# A nanobody interface with the YbaB/EbfC family DNA-binding protein of Actinomadura logoneensis

Target sequence: MGMGDLDEAANRMSIIEDQVTEYTNRLDSAFALVSSSFFVGEIGDGLGTVVINGAGDLVEVNFAPERVCETRAQELSEKLMAALASARAEKFERLRGDLKRAAREIIF

Starting nanobody, numbered sequentially along its chain: QVQLVESGGGLVQPGGRLRLSCAASGFTSSILLMQWYRQSPGTERELVAAIFPDGGITDYGDSVKGRFTISRDNAKTTVYLEMNSLKPEDTATYYCSALTRRSLYWGRGTQVTVSS

In silico complex, binder last:
């Protein structure tokens, strides 16, 4: 094996490392974007909204007071849980889209 | 040492099904993404499916969407590709890959042949 072969091998390793760094940066950016975002779920029948953060934690609940006063507790609970599920689904779909876009550019 | 070992390939008739497995071992860095690729002689590698370990997010190539399902076990050491409604066009060597912050790793591949 000549010195030219060793230089070519070293150059190929450097190119692979640069590509891996670029790909991991794209994935990090997708995660960071979602992590810094908020997602809103509508509580049905105009009862209000819920807000989750990028970690999926519930951080805000906004009720329409007049509507809530006339809503049974079990019905409100069910609609609140559905709103939370909707917000989490929206977060998941946004992350999915961002990750799919980033991953499609990793093909060697 | 890092290893990715594919298994489950074989000969199957059109319309058949197979399950491929990819066992990962020896990784010291977190796996950010695991993928299945396939390649027929004289062609470029084609993405088949991808799975992100955190949350089970998946993606599929257009030609296999609805027929193939990628999944992983709870121990997170094995990734599967469930292949249904197989067509002659699915004939290829199937490769597993894993991306870490240090490198992109490839398995040796497993052959899938769909023929009458």
């Amino acid at each position: 094996m000549g010195m030219g072969d060793l230089d070519e091998a070293a150059n190929r390793m450097s190119i692979i490392e640069d590509q891996v760094t670029e790909y991991t940066n794209r994935l990090d950016s997708a995660f960071a974007l979602v992590s810094s975002s908020f997602f809103v779920g509508e509580i049905g029948d105009g009862l209000g909204t819920v807000v989750i953060n990028g970690a999926g934690d519930l951080v805000e609940v906004n009720f329409a007071p007049e509507r809530v006063c006339e809503t049974r507790a079990q019905e409100l609970s069910e609609k609140l849980m559905a709103a939370l599920a909707s917000a989490r689904a929206e977060k998941f779909e946004r992350l999915r889209g961002d990750l799919k876009r980033a991953a499609r550019e990793i093909i060697f | 040492q890092v290893q990715l070992v594919e298994s489950g390939g074989g000969l199957v008739q059109p319309g058949g099904r197979l399950r491929l497995s990819c066992a990962a071992s020896g990784f010291t860095s977190s796996i950010l993404l695991m993928q299945w690729y396939r390649q027929s002689p004289g062609t470029e590698r084609e993405l088949v499916a991808a799975i992100f370990p955190d949350g089970g997010i998946t993606d599929y190539g257009d030609s296999v969407k609805g027929r193939f399902t990628i999944s992983r076990d709870n121990a997170k050491t094995t990734v599967y590709l469930e292949m249904n409604s197989l067509k002659p066009e699915d004939t290829a060597t199937y490769y597993c890959s894993a991306l870490t912050r240090r490198s992109l790793y490839w398995g040796r591949g497993t052959q899938v042949t769909v023929s009458s």

Every structure and effect described here comes from a model's prediction of the interface, and none is measured.

## CDR2 and CDR3 along the target helices

The first step makes Asp54Ser and Gly55Thr in the binder's CDR2, where Asp54 rests against target Phe31 and Gly55 only grazes target Phe92. Per the model, the pair greatly boosts affinity, and the variant becomes the parent sequence, the best design so far and the basis for further mutations. Thr55 takes over the packing on Phe31, which Ser54 hardly reaches. Binder Leu32 also gains target Leu27, while binder Leu99 loses target Thr24. A threonine methyl plausibly suits the aromatic ring better than a carboxylate does, although either mutation could be responsible.

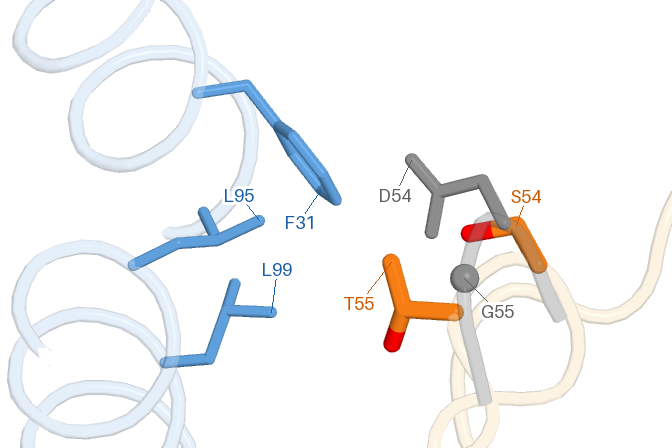
Gly55Thr and Asp54Ser beside target Phe31, Leu95 and Leu99, with old side chains in gray, new ones in orange and target residues in blue. Only one of the repeated predictions is pictured each time, with dashes for its possible hydrogen bonds; the text goes by what most predictions agree on, which may be fewer bonds.

The next step combines Thr58Val in CDR2 with Leu99Ile and Thr100Gln in CDR3. Binder Leu99 lies against target Val20 and Tyr23, whereas Thr58 merely brushes target Arg96 and Lys100, and Thr100 target Val20 and Thr24. The mutations leave the binder's predicted hold far looser, and the parent sequence is kept. The model finds no reliable placement for the variant, so no contacts reveal which change is responsible.

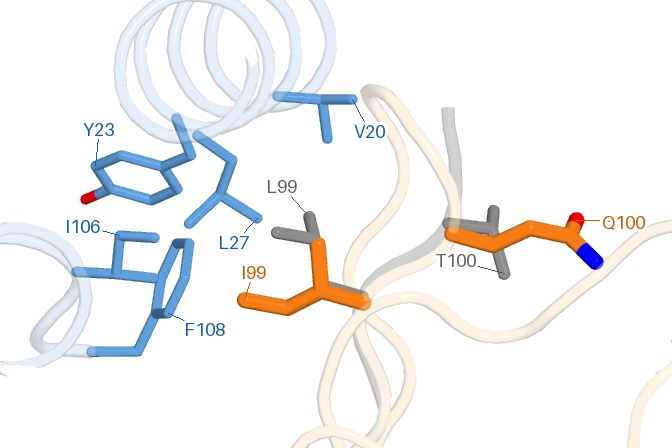
Leu99Ile and Thr100Gln superimposed on the parent pose, near target Val20, Tyr23 and Phe108.

Asp59Tyr replaces a CDR2 residue that leans on target Lys100 and forms salt bridges with both Lys100 and Arg104. When it is introduced into the parent sequence, modelled binding declines, and it is not retained. The nanobody adopts a different pose, with Tyr59 against target Phe38, which suggests that the charge pairing helps fix where the binder sits.

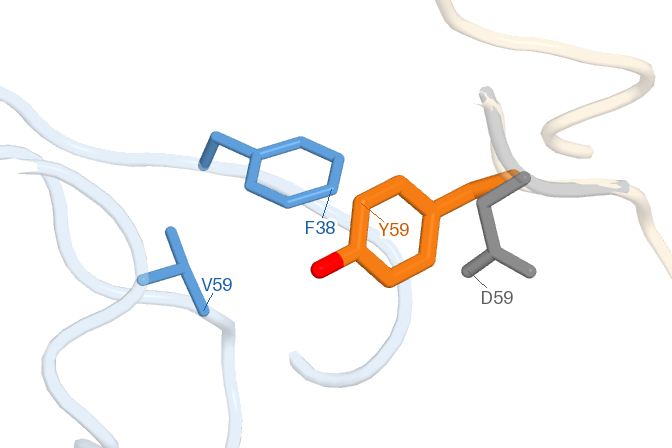
Asp59Tyr near target Phe38 and Val59, with the previous binder superimposed on the new pose.

Arg101Ala shortens the CDR3 side chain that forms a salt bridge with target Asp28. Owing to this one mutation, the predicted complex weakens sharply, so Arg101 stays. No dependable pose emerges, but the likely cause is that alanine has neither the reach nor the positive charge to pair with the aspartate.

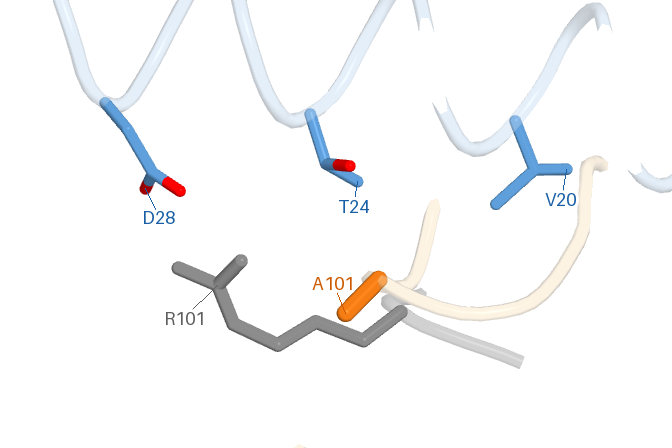
Arg101Ala overlaid on the parent pose, with target Val20, Thr24 and Asp28.

Thr55His and Asp59Ser alter two CDR2 contacts at once, those of Thr55 with target Phe31 and of Asp59 with target Lys100 and Arg104. Carrying both, the binder is expected to bind far less readily, and the pair is dropped. Its placement is uncertain. Loss of the negative charge would agree with the Asp59Tyr result, although the bulkier histidine may also contribute.

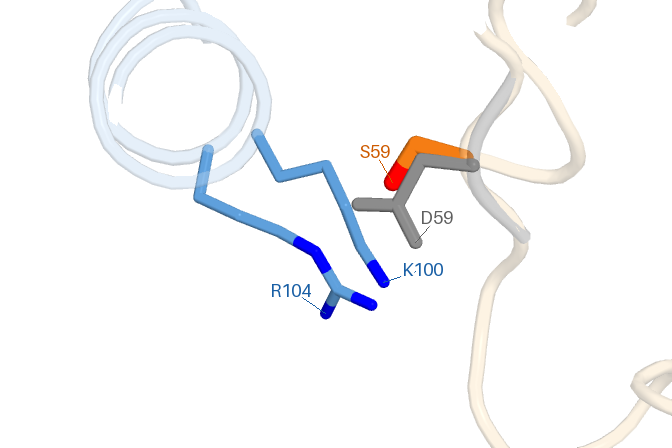
Asp59Ser overlaid on the parent pose, facing target Lys100 and Arg104.

Phe52Met and Thr58Gln also fall in CDR2. The ring of Phe52 sits among target Leu27, Leu99 and Ala103, while Thr58 lies at the fringe of target Arg96 and Lys100. According to the model, the pair lowers affinity greatly, and neither mutation is kept. No trustworthy structure results. Flexible methionine may fill the hydrophobic patch less well than a flat ring, but its effect cannot be separated from that of the glutamine.

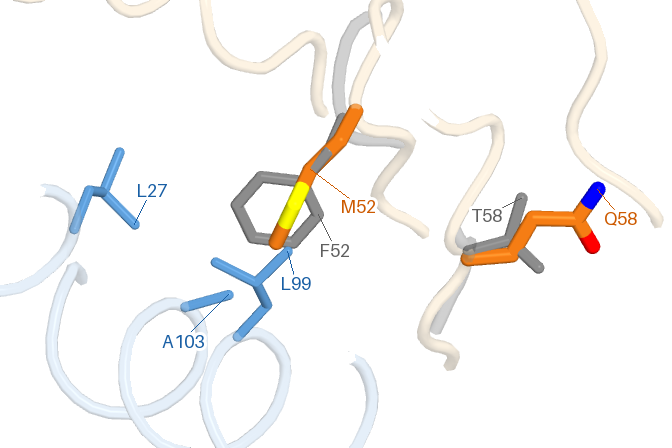
Phe52Met and Thr58Gln placed on the parent pose, with target Leu27, Leu99 and Ala103.

Thr55Val and Ile57Leu preserve side-chain size where Thr55 meets target Phe31 and Ile57 meets target Phe92, Leu95 and Arg96. They leave the computed hold looser than that of the parent sequence, which stands. Val55 still contacts Phe31, but Leu57 keeps only Phe92 and Leu95. Binder Thr58 gains a backbone hydrogen bond to target Arg96, while Leu32 loses target Leu27 and Asp59 its salt bridge to target Arg104. Small changes in shape or polarity thus appear to shift contacts well beyond the mutated sites.

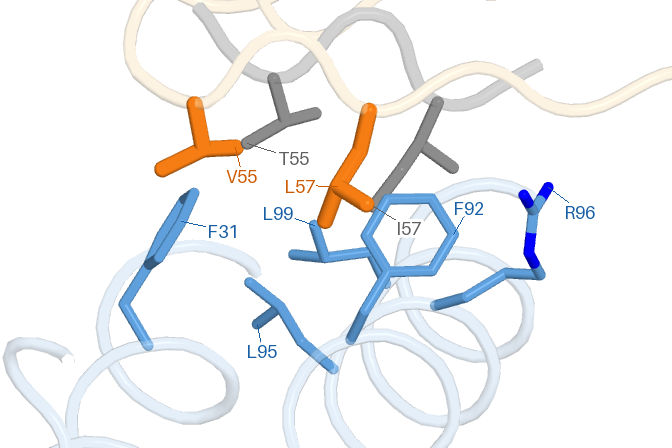
Ile57Leu and Thr55Val among target Phe31, Phe92, Leu95 and Arg96.

## CDR3 and CDR1 around target Val20 and Thr24

Arg101Gly and Ser103Thr change the binder's partner for target Asp28 and a CDR3 serine that just reaches target Ile16 and Val20. When they enter the parent sequence, predicted binding declines steeply, and both are discarded. The model cannot place this variant with confidence. As with Arg101Ala, the missing salt bridge is the simplest explanation, and glycine may also make the loop more mobile.

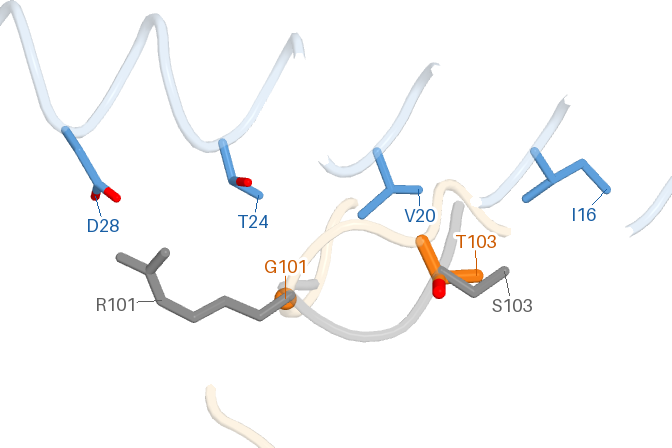
Arg101Gly and Ser103Thr superimposed on the parent pose, with target Ile16, Val20, Thr24 and Asp28.

Leu99Ile is next paired with Ser103Phe. In the parent sequence, binder Leu99 contacts target Val20 and Tyr23, and Ser103 skims target Ile16 and Val20. With these mutations the modelled complex weakens greatly, and the parent sequence is unchanged. The pose is too uncertain to explain why. Both variants containing Ile99 fare badly, hinting that branching next to the backbone fits poorly here, but neither tests it alone.

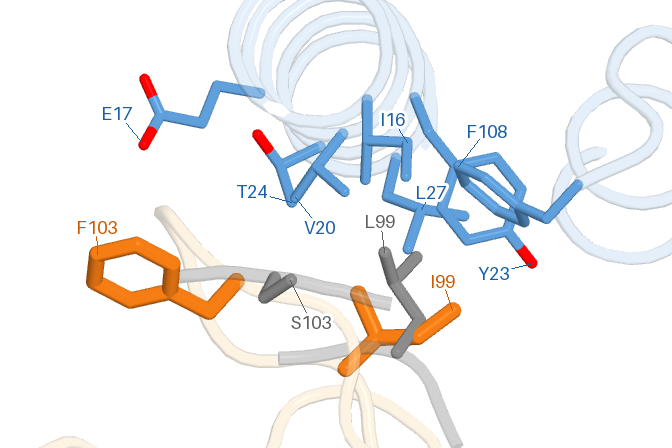
Leu99Ile and Ser103Phe near target Ile16, Val20, Tyr23 and Phe108.

Leu32Phe enlarges a CDR1 side chain that nestles against target Thr24 and Leu27. So modified, the binder is predicted to engage the target much less readily, and Leu32 is retained. No credible arrangement of the complex is found. Since both residues are hydrophobic, the difficulty is presumably the size or rigidity of the ring against the helix.

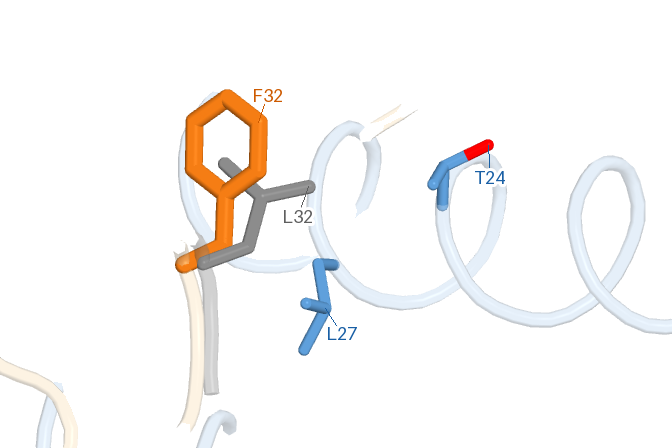
Leu32Phe overlaid on the parent pose, beside target Thr24 and Leu27.

Leu104Ile moves the branch point of a CDR3 side chain that rests on Phe108, the target's terminal residue. Per the model, the mutation raises affinity, and it joins the parent sequence. Ile104 keeps Phe108 and also reaches target Val20, while Tyr37 in the binder framework gains a hydrogen bond to the Phe108 backbone. The new shape may help seat the target's tail against the nanobody without sacrificing hydrophobic contact.

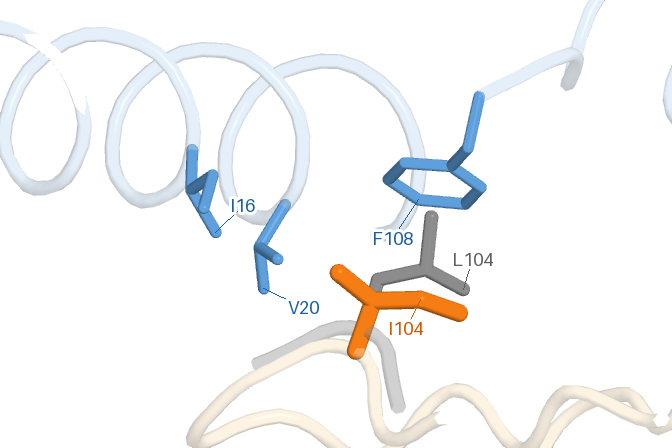
Leu104Ile with target Ile16, Val20 and Phe108.

## CDR2 at target Lys100 and Arg104

The following step makes Thr55Leu, Asp59Glu and Ser103Thr. In the current parent sequence, Thr55 only grazes target Phe92, Leu95 and Leu99, Asp59 leans on target Lys100 and bridges to Arg104, and Ser103 brushes target Ile16 and Val20. The three mutations leave the predicted hold tighter, and all are carried forward.

Leu55 now packs against target Phe31, and Glu59 both lies against and forms salt bridges with Lys100 and Arg104, while Thr103 remains peripheral. Binder Thr58 gains a backbone hydrogen bond to Lys100, and Ile57 loses target Leu95. Glutamate's extra methylene plausibly eases the reach to both basic residues, and leucine offers the aromatic ring a larger nonpolar surface, but the gain belongs to the set.

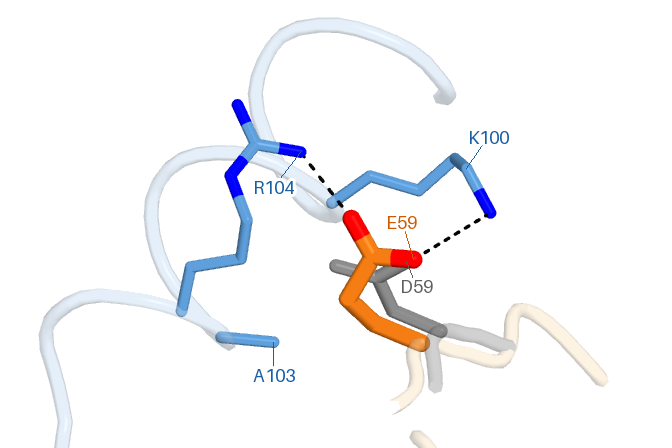
Asp59Glu with target Lys100, Ala103 and Arg104.

Thr58Ala and Glu59Gln alter the binder residue whose backbone bonds to target Lys100 and its neighbour, which pairs with Lys100 and Arg104. On their introduction, computed binding falls sharply, so the parent sequence stands. The variant has no well-defined pose. Alanine can still make a backbone hydrogen bond, whereas glutamine cannot form a salt bridge, making position 59 the likelier cause.

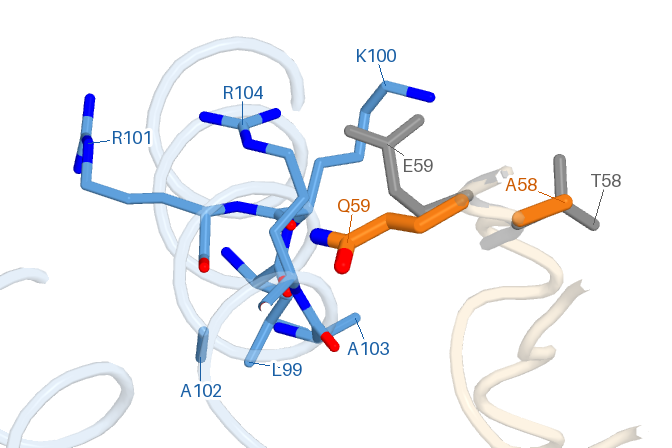
Glu59Gln and Thr58Ala placed on the parent pose, along the target helix from Leu99 to Arg104.

Glu59Asp returns the shorter acid to the site facing target Lys100 and Arg104, and Thr100Val replaces a CDR3 residue in light contact with target Val20 and Thr24. Owing to the pair, the complex is predicted to weaken greatly, and neither is adopted. The structure is too doubtful to supply a reason. Aspartate is compatible with earlier parent sequences, so the loss of the Thr100 hydroxyl may matter alongside the reduced reach.

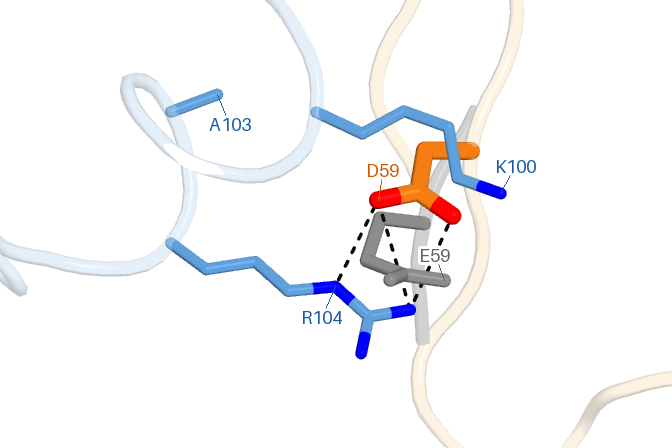
Glu59Asp beside target Lys100, Ala103 and Arg104.

Glu59Gln is then made alone, exchanging the carboxylate that pairs with target Lys100 and Arg104 for an amide. The binder is now expected to bind far less readily, and Glu59 stays. Although the model settles on no pose, the comparison is informative: glutamine is nearly the size of glutamate, so the result points to the charge itself. This mutation could also account for the earlier loss in combination with Thr58Ala.

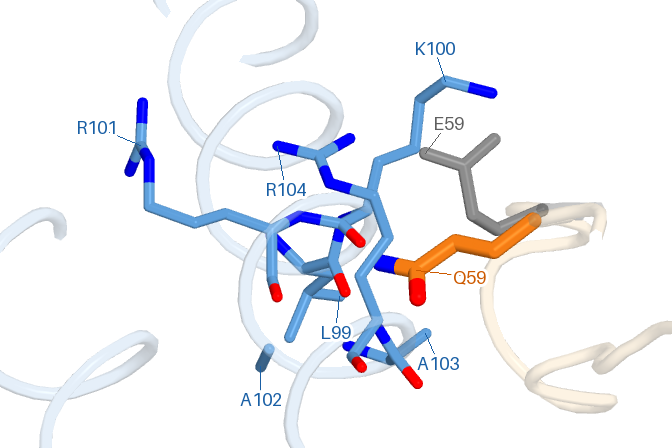
Glu59Gln superimposed on the parent pose, near target Lys100, Ala103 and Arg104.

Glu59Phe puts an aromatic ring in place of the same salt-bridging acid, and Thr103Arg puts a long basic side chain where threonine skims target Ile16 and Val20. By the model's estimate, the pair lowers affinity greatly, and it is set aside. Phe59 lies against target Arg96, Leu99 and Lys100, while Arg103 hardly meets Val20. Binder Tyr37 gains packing on target Phe108 and Ile104 on Val20, but both salt bridges at position 59 and the Thr58 backbone bond disappear. The added nonpolar contact apparently cannot replace these polar interactions.

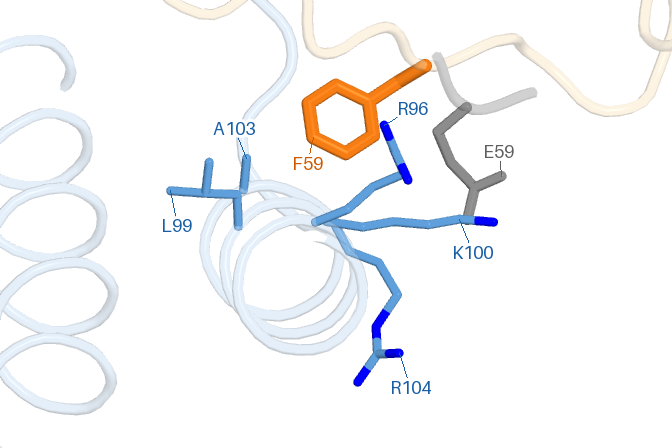
Glu59Phe among target Arg96, Leu99, Lys100 and Arg104.

## The hydrophobic surface around target Leu27 and Leu99

Leu55Tyr, Ile57Thr and Leu99Ala change three aliphatic residues of the binder. Leu55 contacts target Phe31, Ile57 contacts target Phe92, Arg96 and Leu99, and the binder's own Leu99 now meets target Val20 and Phe108. The mutations leave the modelled hold much looser and are not carried forward. With no secure placement, the cause is unresolved, though tyrosine adds bulk and both threonine and alanine remove nonpolar surface.

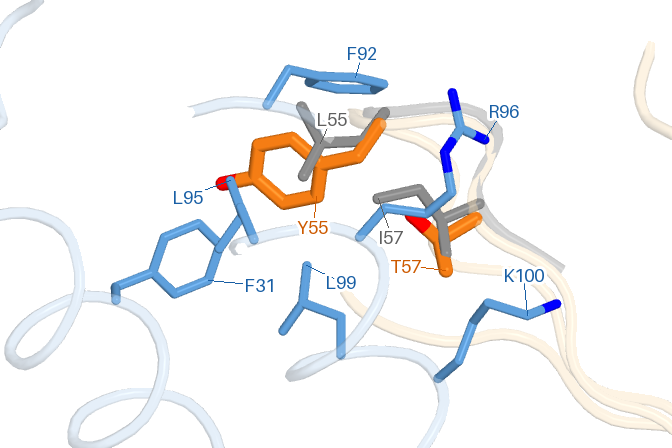
Ile57Thr and Leu55Tyr overlaid on the parent pose, with target Phe31, Phe92, Arg96 and Leu99.

Phe52Glu replaces the CDR2 ring lodged among target Leu27, Leu99 and Ala103, and Arg102Asn changes a CDR3 residue that scarcely reaches target Val20. When both are introduced, predicted binding declines steeply, and the parent sequence is kept. The pose is again unreliable. Burying a carboxylate among nonpolar side chains is likely to be costly, although a contribution from Arg102Asn cannot be excluded.

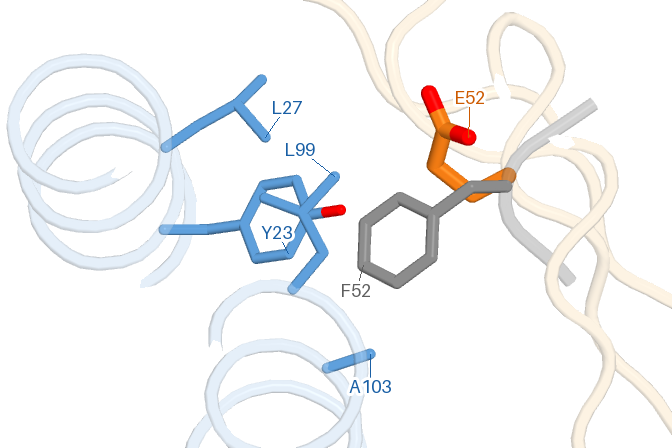
Phe52Glu near target Tyr23, Leu27, Leu99 and Ala103.

## The interface as a whole

The best design carries Asp54Ser, Gly55Leu (by way of threonine), Asp59Glu, Ser103Thr and Leu104Ile. It is predicted to bind far better than the starting nanobody, and its interface is modelled with confidence.

Its sequence is: QVQLVESGGGLVQPGGRLRLSCAASGFTSSILLMQWYRQSPGTERELVAAIFPSLGITEYGDSVKGRFTISRDNAKTTVYLEMNSLKPEDTATYYCSALTRRTIYWGRGTQVTVSS

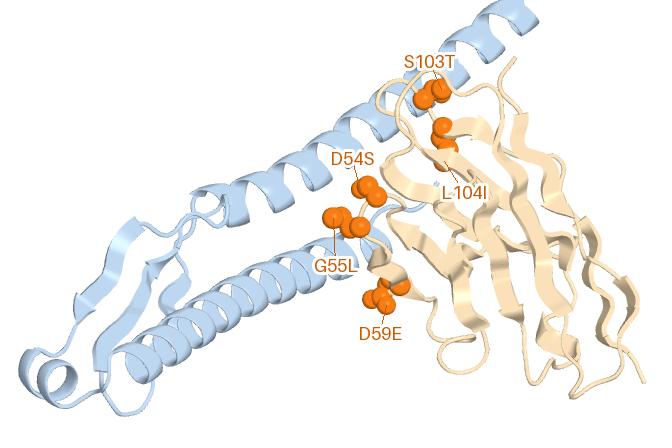
The whole final complex, with the target in pale blue, the binder in pale orange and the side chains that differ from the start as orange spheres.

The predictions favor a binder that covers the target's hydrophobic helical surface and matches its charges at two sites. Binder position 59 calls for an acid facing target Lys100 and Arg104, glutamate in the best design, and position 101 for an arginine facing target Asp28. Single mutations support both preferences.

The favored nonpolar contacts place Phe52 on target Leu27, Leu99 and Ala103, Leu55 on target Phe31, Ile57 on target Phe92, Arg96 and Leu99, and binder Leu99 on target Val20 and Phe108, although these positions are tested only in combinations. At position 104, isoleucine is preferred to leucine and flanks target Phe108 together with framework Trp106. The target's tail is further held by binder Leu33 against Ile106, and by hydrogen bonds from binder Gln35 to the Ile106 backbone and from Tyr37 and Arg45 to the Phe108 backbone.

The predictions argue most directly against neutralizing either charged position or enlarging binder Leu32 to phenylalanine. Less directly, they disfavor replacing the ring of Phe52 or trading the aliphatic side chains at binder positions 57 and 99 for smaller, more polar or differently branched ones.